# Reading the interface between a nanobody and a YopX domain

The target is a YopX domain-containing protein, and the sequence used may be only one domain of it.

Target sequence: MLKLYRFYWDAGRGGSVEGLFVEDSEVVEKYIGSDVYFGEILGKHSEVEGTLDREDLEIVTDDQEKIQWLISLMGYSLSGYNPMSYIRNNDEDDEYEEEE

The binder is a 126-residue nanobody, starting as: QVQLVESGGGLVQAGGSLRLSCAASGNISGYAVVGWYRQTPGSQRELVATILSYDGNYAGNTNYVDSVKGRFTISGDNAKNTVYLQMSSLKPEDTAVYYCNLNTRKRGSIEEYKYWGQGTQVTVSS

Predicted complex (target, then binder):
Amino acid sequence: MLKLYRFYWDAGRGGSVEGLFVEDSEVVEKYIGSDVYFGEILGKHSEVEGTLDREDLEIVTDDQEKIQWLISLMGYSLSGYNPMSYIRNNDEDDEYEEEE
Amino acid sequence: QVQLVESGGGLVQAGGSLRLSCAASGNISGYAVVGWYRQTPGSQRELVATILSYDGNYAGNTNYVDSVKGRFTISGDNAKNTVYLQMSSLKPEDTAVYYCNLNTRKRGSIEEYKYWGQGTQVTVSS
Repeated sequence: MLKLYRFYWDAGRGGSVEGLFVEDSEVVEKYIGSDVYFGEILGKHSEVEGTLDREDLEIVTDDQEKIQWLISLMGYSLSGYNPMSYIRNNDEDDEYEEEE
Repeated sequence: QVQLVESGGGLVQAGGSLRLSCAASGNISGYAVVGWYRQTPGSQRELVATILSYDGNYAGNTNYVDSVKGRFTISGDNAKNTVYLQMSSLKPEDTAVYYCNLNTRKRGSIEEYKYWGQGTQVTVSS
């Protein structure tokens, strides 16, 4: 099921990392607890990494009509960073790889 | 790369029906949202209807702007890689160029793409 997620990490002195994106809730649930590595996105010598926790994500809406409308207008990656794209383990294909 | 080709436009009397087609050339896997837009001269494009597919399966995840609810139906043909807009009870105010667009993304990928068709004219006479 597609949902609109907001991501937030407090990176301390380096600031914060935020994102707004549409993703399959089964994919998101699979990667809760995974190591996320953004690297130096807040500047040199400021590695941003950690464990993705459930509280780092907010479901903004699960209204499928609004989500489809939003995707048509703006696409899937709406703003900022999507932590699903920065999973260090890279295990996301094990159960849901359909074809390529 | 995907190309979109709209067809099925034309001249129709008020109260009549038309079926627009949006045919995609190329492989579409993962999530795909097809949106139908319409535009009159001097106005911005208006999103009219959307349909969602996963791996080419259009399972009735549809949405419409209020002005066309009950008159327009969006549907997909998985085998033909084609999305349709069935327009019924047409009114002169439905006169516009109709465009389809496609927003794709593979599951678990950051690669997403947006495509537009060339448009097809619908003219509804009173």

The target site includes a helix bearing Gln68, Trp69, Ile71 and Ser72, a loop bearing Tyr76 and Ser77, and strands bearing Leu2 and the acidic Glu23 and Asp24. The nanobody meets it with its framework and its binding loops, CDR1 to CDR3. Numbering is sequential along each chain and follows no antibody scheme.

All structures and binding changes here are computed from modelled interfaces, not measured. Every replacement is in the nanobody, and each variant is compared with the working design, the best one so far.

## 1. What do Y31R, D55A and R107H do?

Together they are predicted to be severely damaging, so the starting sequence remains the working design. Tyr31 in CDR1 rests against target Leu2, Asp24 and Tyr76 and hydrogen-bonds to Asp24, a fit that flexible arginine may not reproduce. Arg107 in CDR3 forms salt bridges with target Asp24 and Glu26, while Asp55 in CDR2 lies near the like-charged target Glu99. The variant has no reliable pose, leaving the cause open.

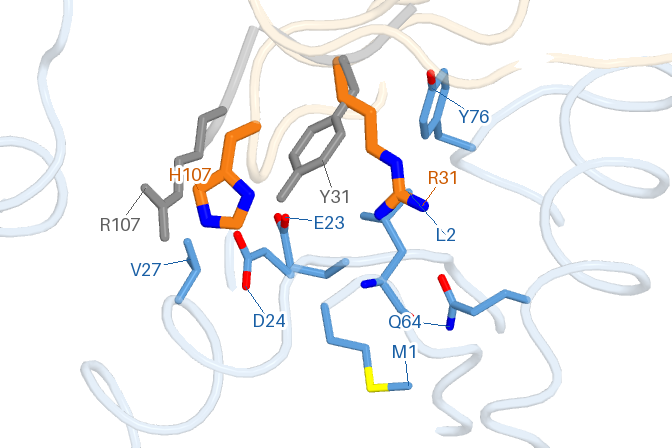
Y31R and R107H laid onto the earlier pose near target Leu2, Asp24 and Tyr76, with old side chains gray, new ones orange and target residues blue. These views use one predicted model apiece and draw its polar contacts as dashes; a bond that most other predictions lack is treated as absent in the text.

## 2. How does CDR3 take R105D and E112F?

The pair is predicted to be highly damaging. Arg105 forms a salt bridge with target Glu23, and aspartate would bring like charges together. Glu112 hydrogen-bonds to the backbone of target Tyr76 and Ser77, which a phenylalanine side chain cannot do. Either loss could explain why no dependable pose emerges.

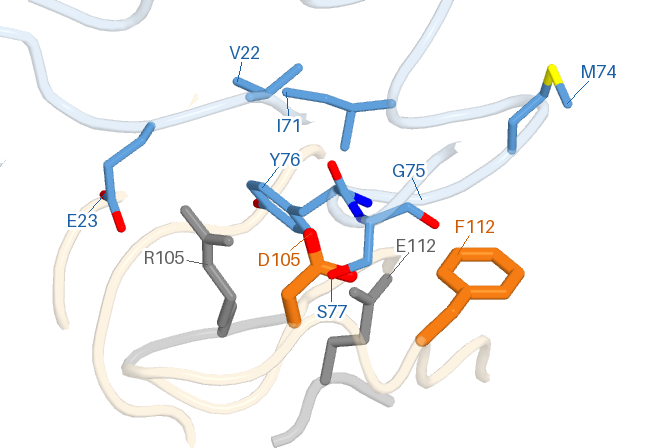
R105D and E112F laid onto the earlier pose near target Glu23, Tyr76 and Ser77.

## 3. What comes of I110V and K114R in CDR3?

This combination is predicted to be clearly advantageous and becomes the working design. The smaller Val110 still touches target Ser85. Lys114 hydrogen-bonds to the backbone of target Ser72 and Leu73, whereas Arg114 keeps only the Ser72 bond. Arginine's broad, charged tip may suit the carbonyls at this helix end, but the contacts do not explain the gain.

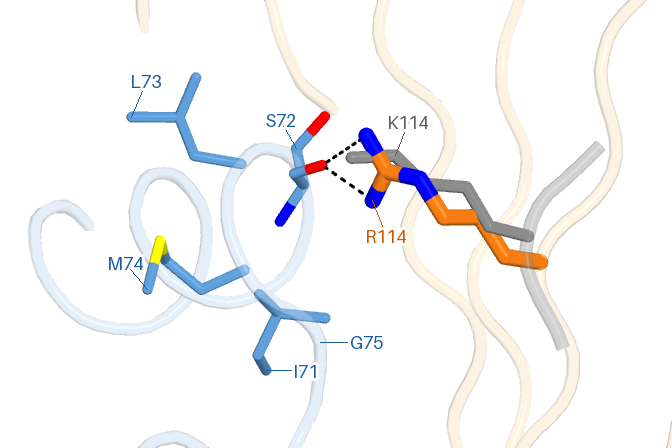
K114R beside target Ser72 and Leu73.

## 4. How do Y31W and L52F fare?

They are predicted to be strongly damaging. Trp31 keeps tyrosine's neighbours, target Leu2, Asp24 and Tyr76, but loses the hydrogen bonds to Asp24 and Tyr76. Phe52 in CDR2 touches target Leu2 and Gln68, as leucine does. Elsewhere, nanobody Asn101 loses its bond to target Ser72. The larger rings seem to preserve packing at the expense of polar contacts.

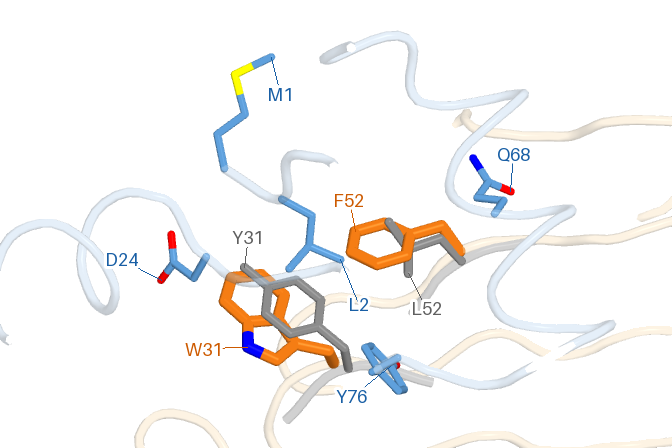
Y31W and L52F among target Leu2, Asp24, Gln68 and Tyr76.

## 5. What happens with N103F, R105V and E112Y?

The variant is predicted to be very damaging. These CDR3 positions all lie against target Tyr76 or bond to it. Asn103 also hydrogen-bonds to the target's Ser72 backbone, Arg105 to its Val22 backbone and Glu23, and Glu112 to Ser77. Greasier side chains probably cannot sustain this polar network, though without a trustworthy pose that remains an inference.

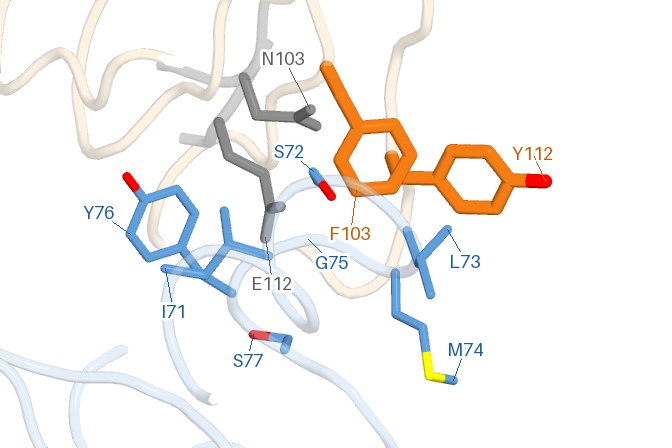
N103F and E112Y near target Ile71, Ser72, Tyr76 and Ser77.

## 6. What is the effect of N101D, E112R and R114M?

It is predicted to be severely damaging. In CDR3, Asn101 hydrogen-bonds to target Ser72 and Arg114 to that residue's backbone, yet neither aspartate nor methionine normally donates a side-chain hydrogen bond. Arginine at 112 also puts a donor where glutamate accepts bonds from the target loop. No convincing pose is found.

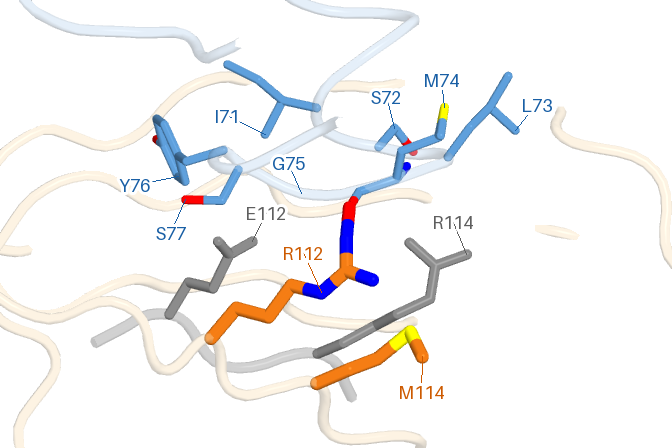
E112R and R114M near target Ser72, Tyr76 and Ser77.

## 7. Where do Y31F, G108E and E112G lead?

They give a variant predicted to be heavily damaging, with an uncertain pose. Phe31 lacks the hydroxyl that tyrosine can offer target Asp24, and Gly112 has no side chain to reach target Tyr76 and Ser77. Gly108 in CDR3 only grazes target Glu23, so glutamate there could add repulsion. These effects cannot be separated.

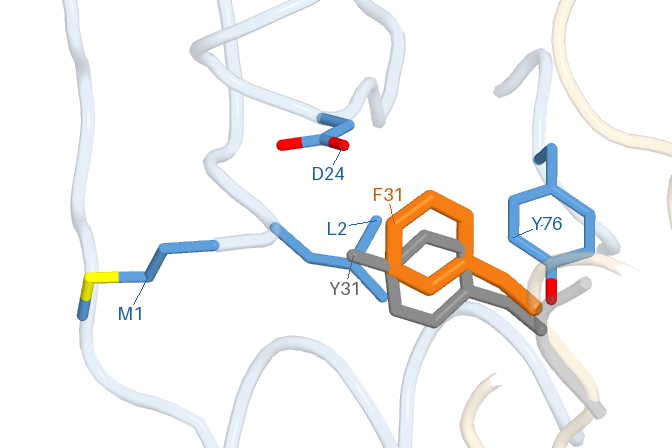
Y31F beside target Leu2, Asp24 and Tyr76.

## 8. How does L52Y with R105D turn out?

This pairing is predicted to be highly damaging. Tyrosine adds bulk where Leu52 meets target Leu2 and Gln68, and Asp105 again replaces the positive partner of target Glu23. No pose can be trusted. R105D now fails with Glu112 intact, which strengthens the suspicion of charge repulsion, although L52Y may contribute.

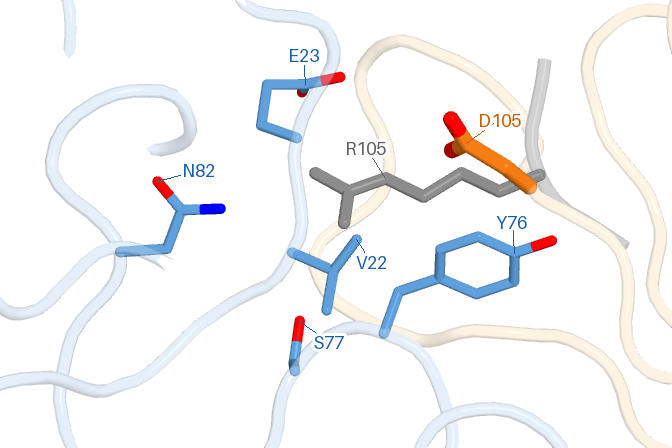
R105D laid onto the earlier pose near target Val22, Glu23 and Tyr76.

## 9. What do Y31K and A32Q do in CDR1?

The two are predicted to be very damaging. Lysine could in principle pair with target Asp24, but it lacks the flat ring that Tyr31 sets against target Leu2 and Tyr76. Glutamine enlarges Ala32, which only brushes target Tyr76. The pose is unresolved, but complementary charge alone appears insufficient here.

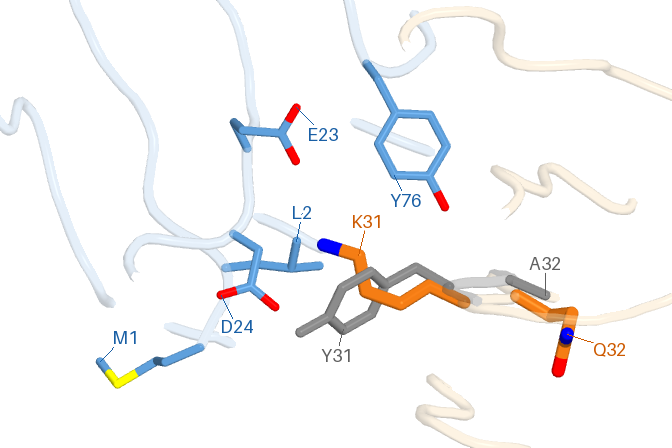
Y31K and A32Q laid onto the earlier pose near target Leu2, Asp24 and Tyr76.

## 10. What follows from A32G, R107P and S109Y?

The set is predicted to be plainly advantageous, and it joins I110V and K114R in the working design. Pro107 gives up arginine's salt bridges with target Asp24 and Glu26 but still lies against Asp24, and nanobody Gly108 gains a backbone hydrogen bond to target Glu23. Gly32, like alanine, scarcely meets target Tyr76, and neither residue at 109 makes lasting contact.

Proline restricts the backbone and may hold CDR3 in a helpful shape, though no replacement can take sole credit. Those salt bridges are dispensable in this setting.

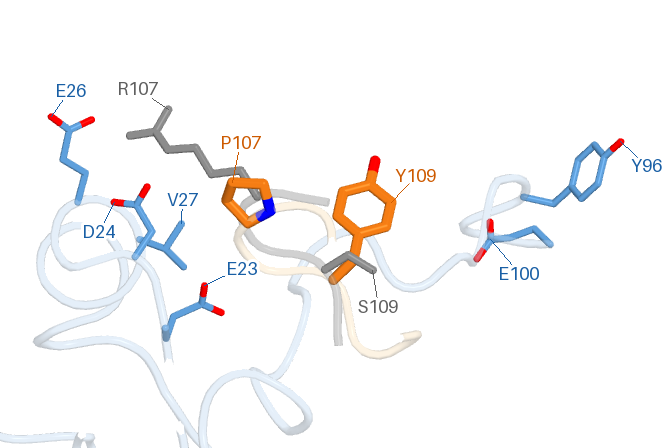
R107P and S109Y near target Glu23, Asp24 and Glu26.

## 11. How do S29D, Y54D and K106R compare?

They are predicted to be tolerated, with essentially no change, and are not carried forward. These positions in CDR1, CDR2 and CDR3 make no persistent target contact before or after. That probably explains why added negative charge costs little, even against an acidic target.

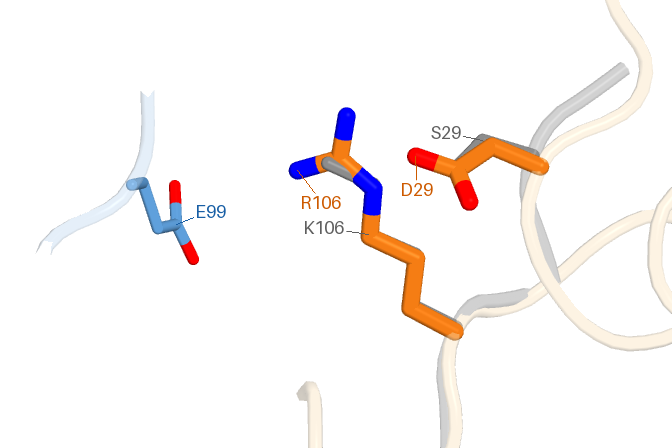
S29D and K106R, with target Glu99.

## 12. What about G35N, L52W and N103Y?

These are predicted to be strongly damaging. All enlarge residues facing the target helix: Gly35 in CDR1 is close to target Ser72, Leu52 touches Gln68, and Asn103 touches Ile71. Crowding is a plausible reason, but there is no reliable pose to confirm it.

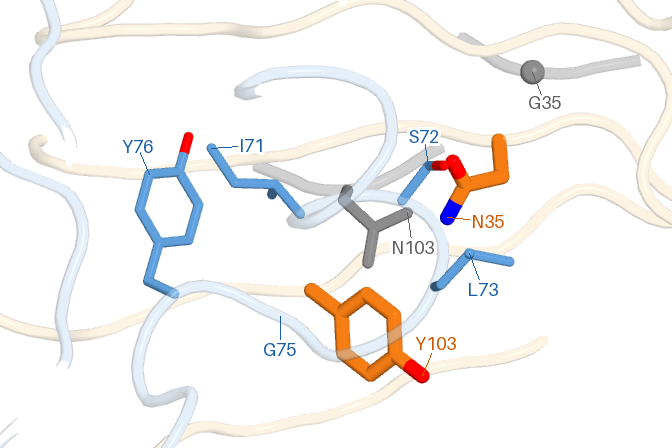
G35N and N103Y near target Ile71, Ser72 and Tyr76.

## 13. How does the nanobody respond to Y31V, V33I and L52R?

The result is predicted to be severely damaging. Valine at 31 has neither tyrosine's reach nor its hydroxyl for target Asp24. Isoleucine lengthens Val33, which sits against target Gln68 and Ile71, and arginine places a long, charged chain where Leu52 meets Gln68. The pose is too uncertain to show which matters most.

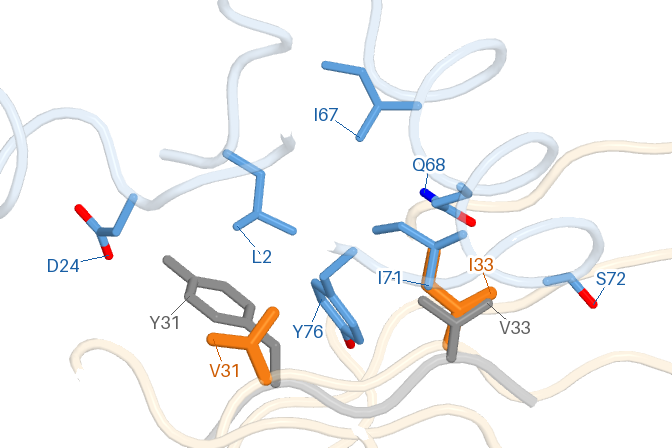
Y31V and V33I laid onto the earlier pose near target Asp24, Gln68, Ile71 and Tyr76.

## 14. What do G32R, L52P and N103R bring?

They are predicted to be very damaging, and no credible pose remains. The arginines replace compact residues beside target Tyr76 and Ile71, where space may be short. Proline at 52 could distort CDR2 and undo leucine's contact with target Gln68. The target's overall acidity does not appear to make positive charge welcome everywhere.

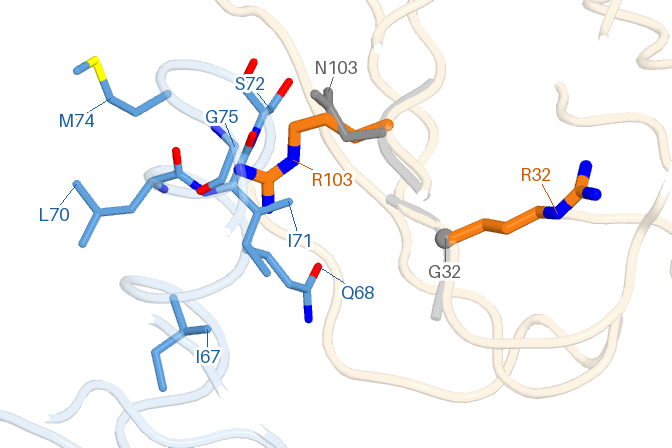
G32R and N103R laid onto the earlier pose near target Gln68, Ile71 and Ser72.

## 15. What do S29D and K106R do on their own?

The pair is predicted to be tolerated but neutral, so the working design stays. Neither position engages the target steadily, and nanobody Pro107 loses its contact with target Asp24 at no evident cost. Since variant 11 differs only by Y54D and fares alike, that replacement also appears to matter little.

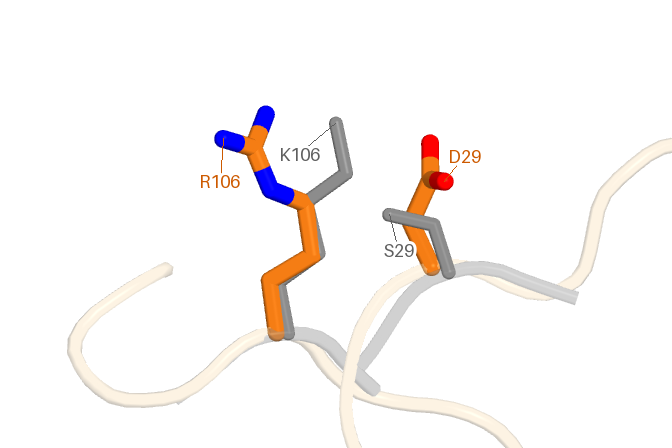
S29D and K106R, with no target residue close enough to be drawn.

## 16. How do V33T and G35L work out in CDR1?

They are predicted to be highly damaging. Thr33 keeps valine's contact with target Ile71, loses Gln68 and gains hydrogen bonds to Tyr76, while Leu35 presses on target Ser72. The pose shifts: nanobody Tyr31 trades its bonds to target Asp24 and Tyr76 for one to Glu23, and framework Tyr37 loses its bond to the target's Ser72 side chain. The new contacts seem to displace better ones.

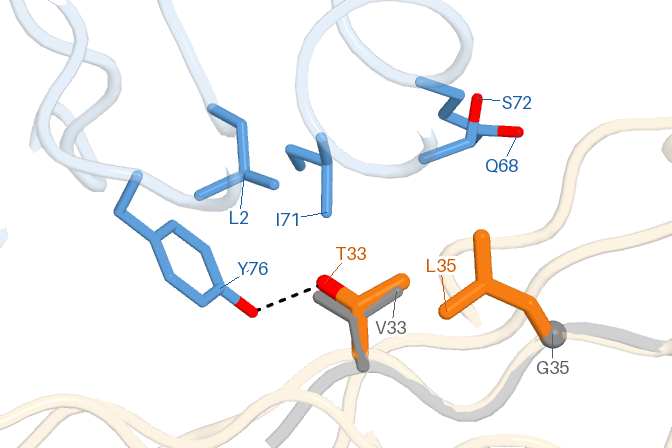
V33T and G35L near target Ile71, Ser72 and Tyr76, with the old binder laid onto the new pose.

## 17. What results from G32N, N101D and R114Q?

The variant is predicted to be heavily damaging. Asp101 and Gln114 make only glancing contact with target Ser72, losing the hydrogen bonds of asparagine and arginine. Nanobody Tyr37 also loses a bond to Ser72, and Pro107 leaves target Asp24, although Leu52 gains contact with target Leu2. Asn32 stays as marginal to target Tyr76 as glycine, so the weakened network around Ser72 is the likelier cause.

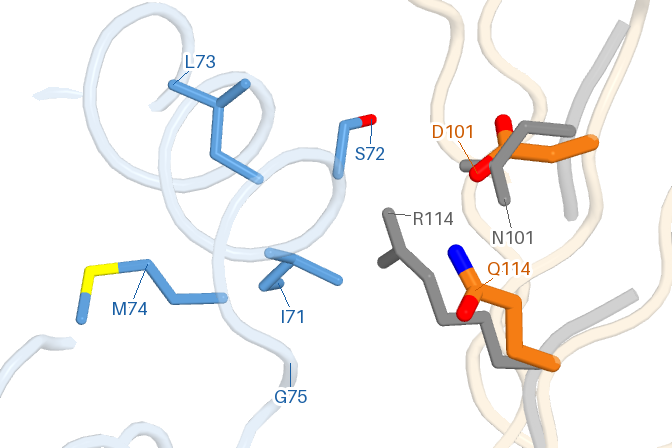
N101D and R114Q around target Ser72.

## 18. What do V33F and T104W change?

Together they are predicted to be strongly damaging. Phe33 lies against target Leu2 and Tyr76 instead of valine's partners, Gln68 and Ile71. Thr104 in CDR3 skims target Tyr76, but Trp104 finds no stable contact. The nanobody adopts a different pose, suggesting that the original one cannot accommodate the extra bulk.

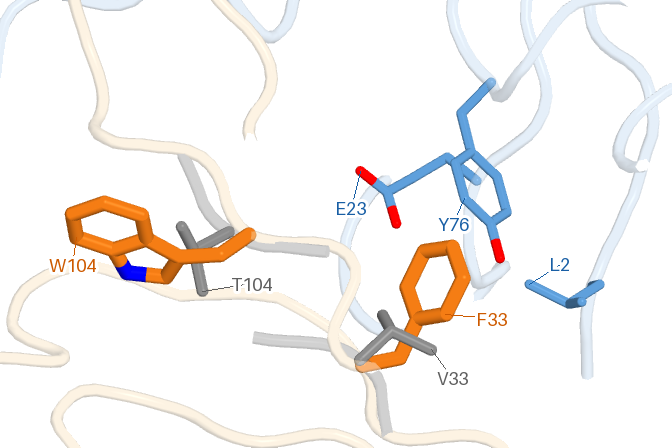
V33F and T104W near target Leu2, Glu23 and Tyr76, with the old binder laid onto the new pose.

## What does this target want from a binder?

The best design is variant 10, carrying A32G, R107P, S109Y, I110V and K114R. It is predicted to be far better than the start, with a confidently modelled interface.

Final sequence: QVQLVESGGGLVQAGGSLRLSCAASGNISGYGVVGWYRQTPGSQRELVATILSYDGNYAGNTNYVDSVKGRFTISGDNAKNTVYLQMSSLKPEDTAVYYCNLNTRKPGYVEEYRYWGQGTQVTVSS

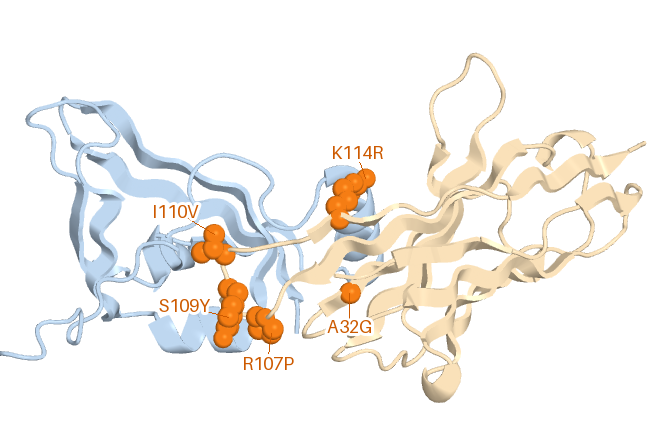
The final complex, with the target pale blue, the binder pale orange and side chains that differ from the start as orange spheres.

Because replacements come in groups, the preferences at single positions are inferences. Along the target helix, the predictions favor modest hydrophobic side chains at nanobody Val33 and Leu52, with glycine at 35. Target Ser72 calls for hydrogen-bond donors: Tyr37, Asn101 and Arg114. Nanobody Leu47, Thr50, Asn63 and Val65 cover target Trp69, though none of them is varied here.

Around target Tyr76 and the acidic strand, the predictions favor a ring with a hydroxyl at nanobody Tyr31, a small residue at 32 and a compact polar one at Asn103. They also favor positive Arg105 facing target Glu23, and Glu112 accepting bonds from the target loop. Pro107, Gly108 and Val110 complete the CDR3 contacts, while nanobody positions 29, 54 and 106 accept the changes tried.

The predictions argue against crowding the helix, reversing the charge at nanobody positions 105 or 112, and giving up the hydrogen bonds to target Asp24 and Ser72 for extra packing.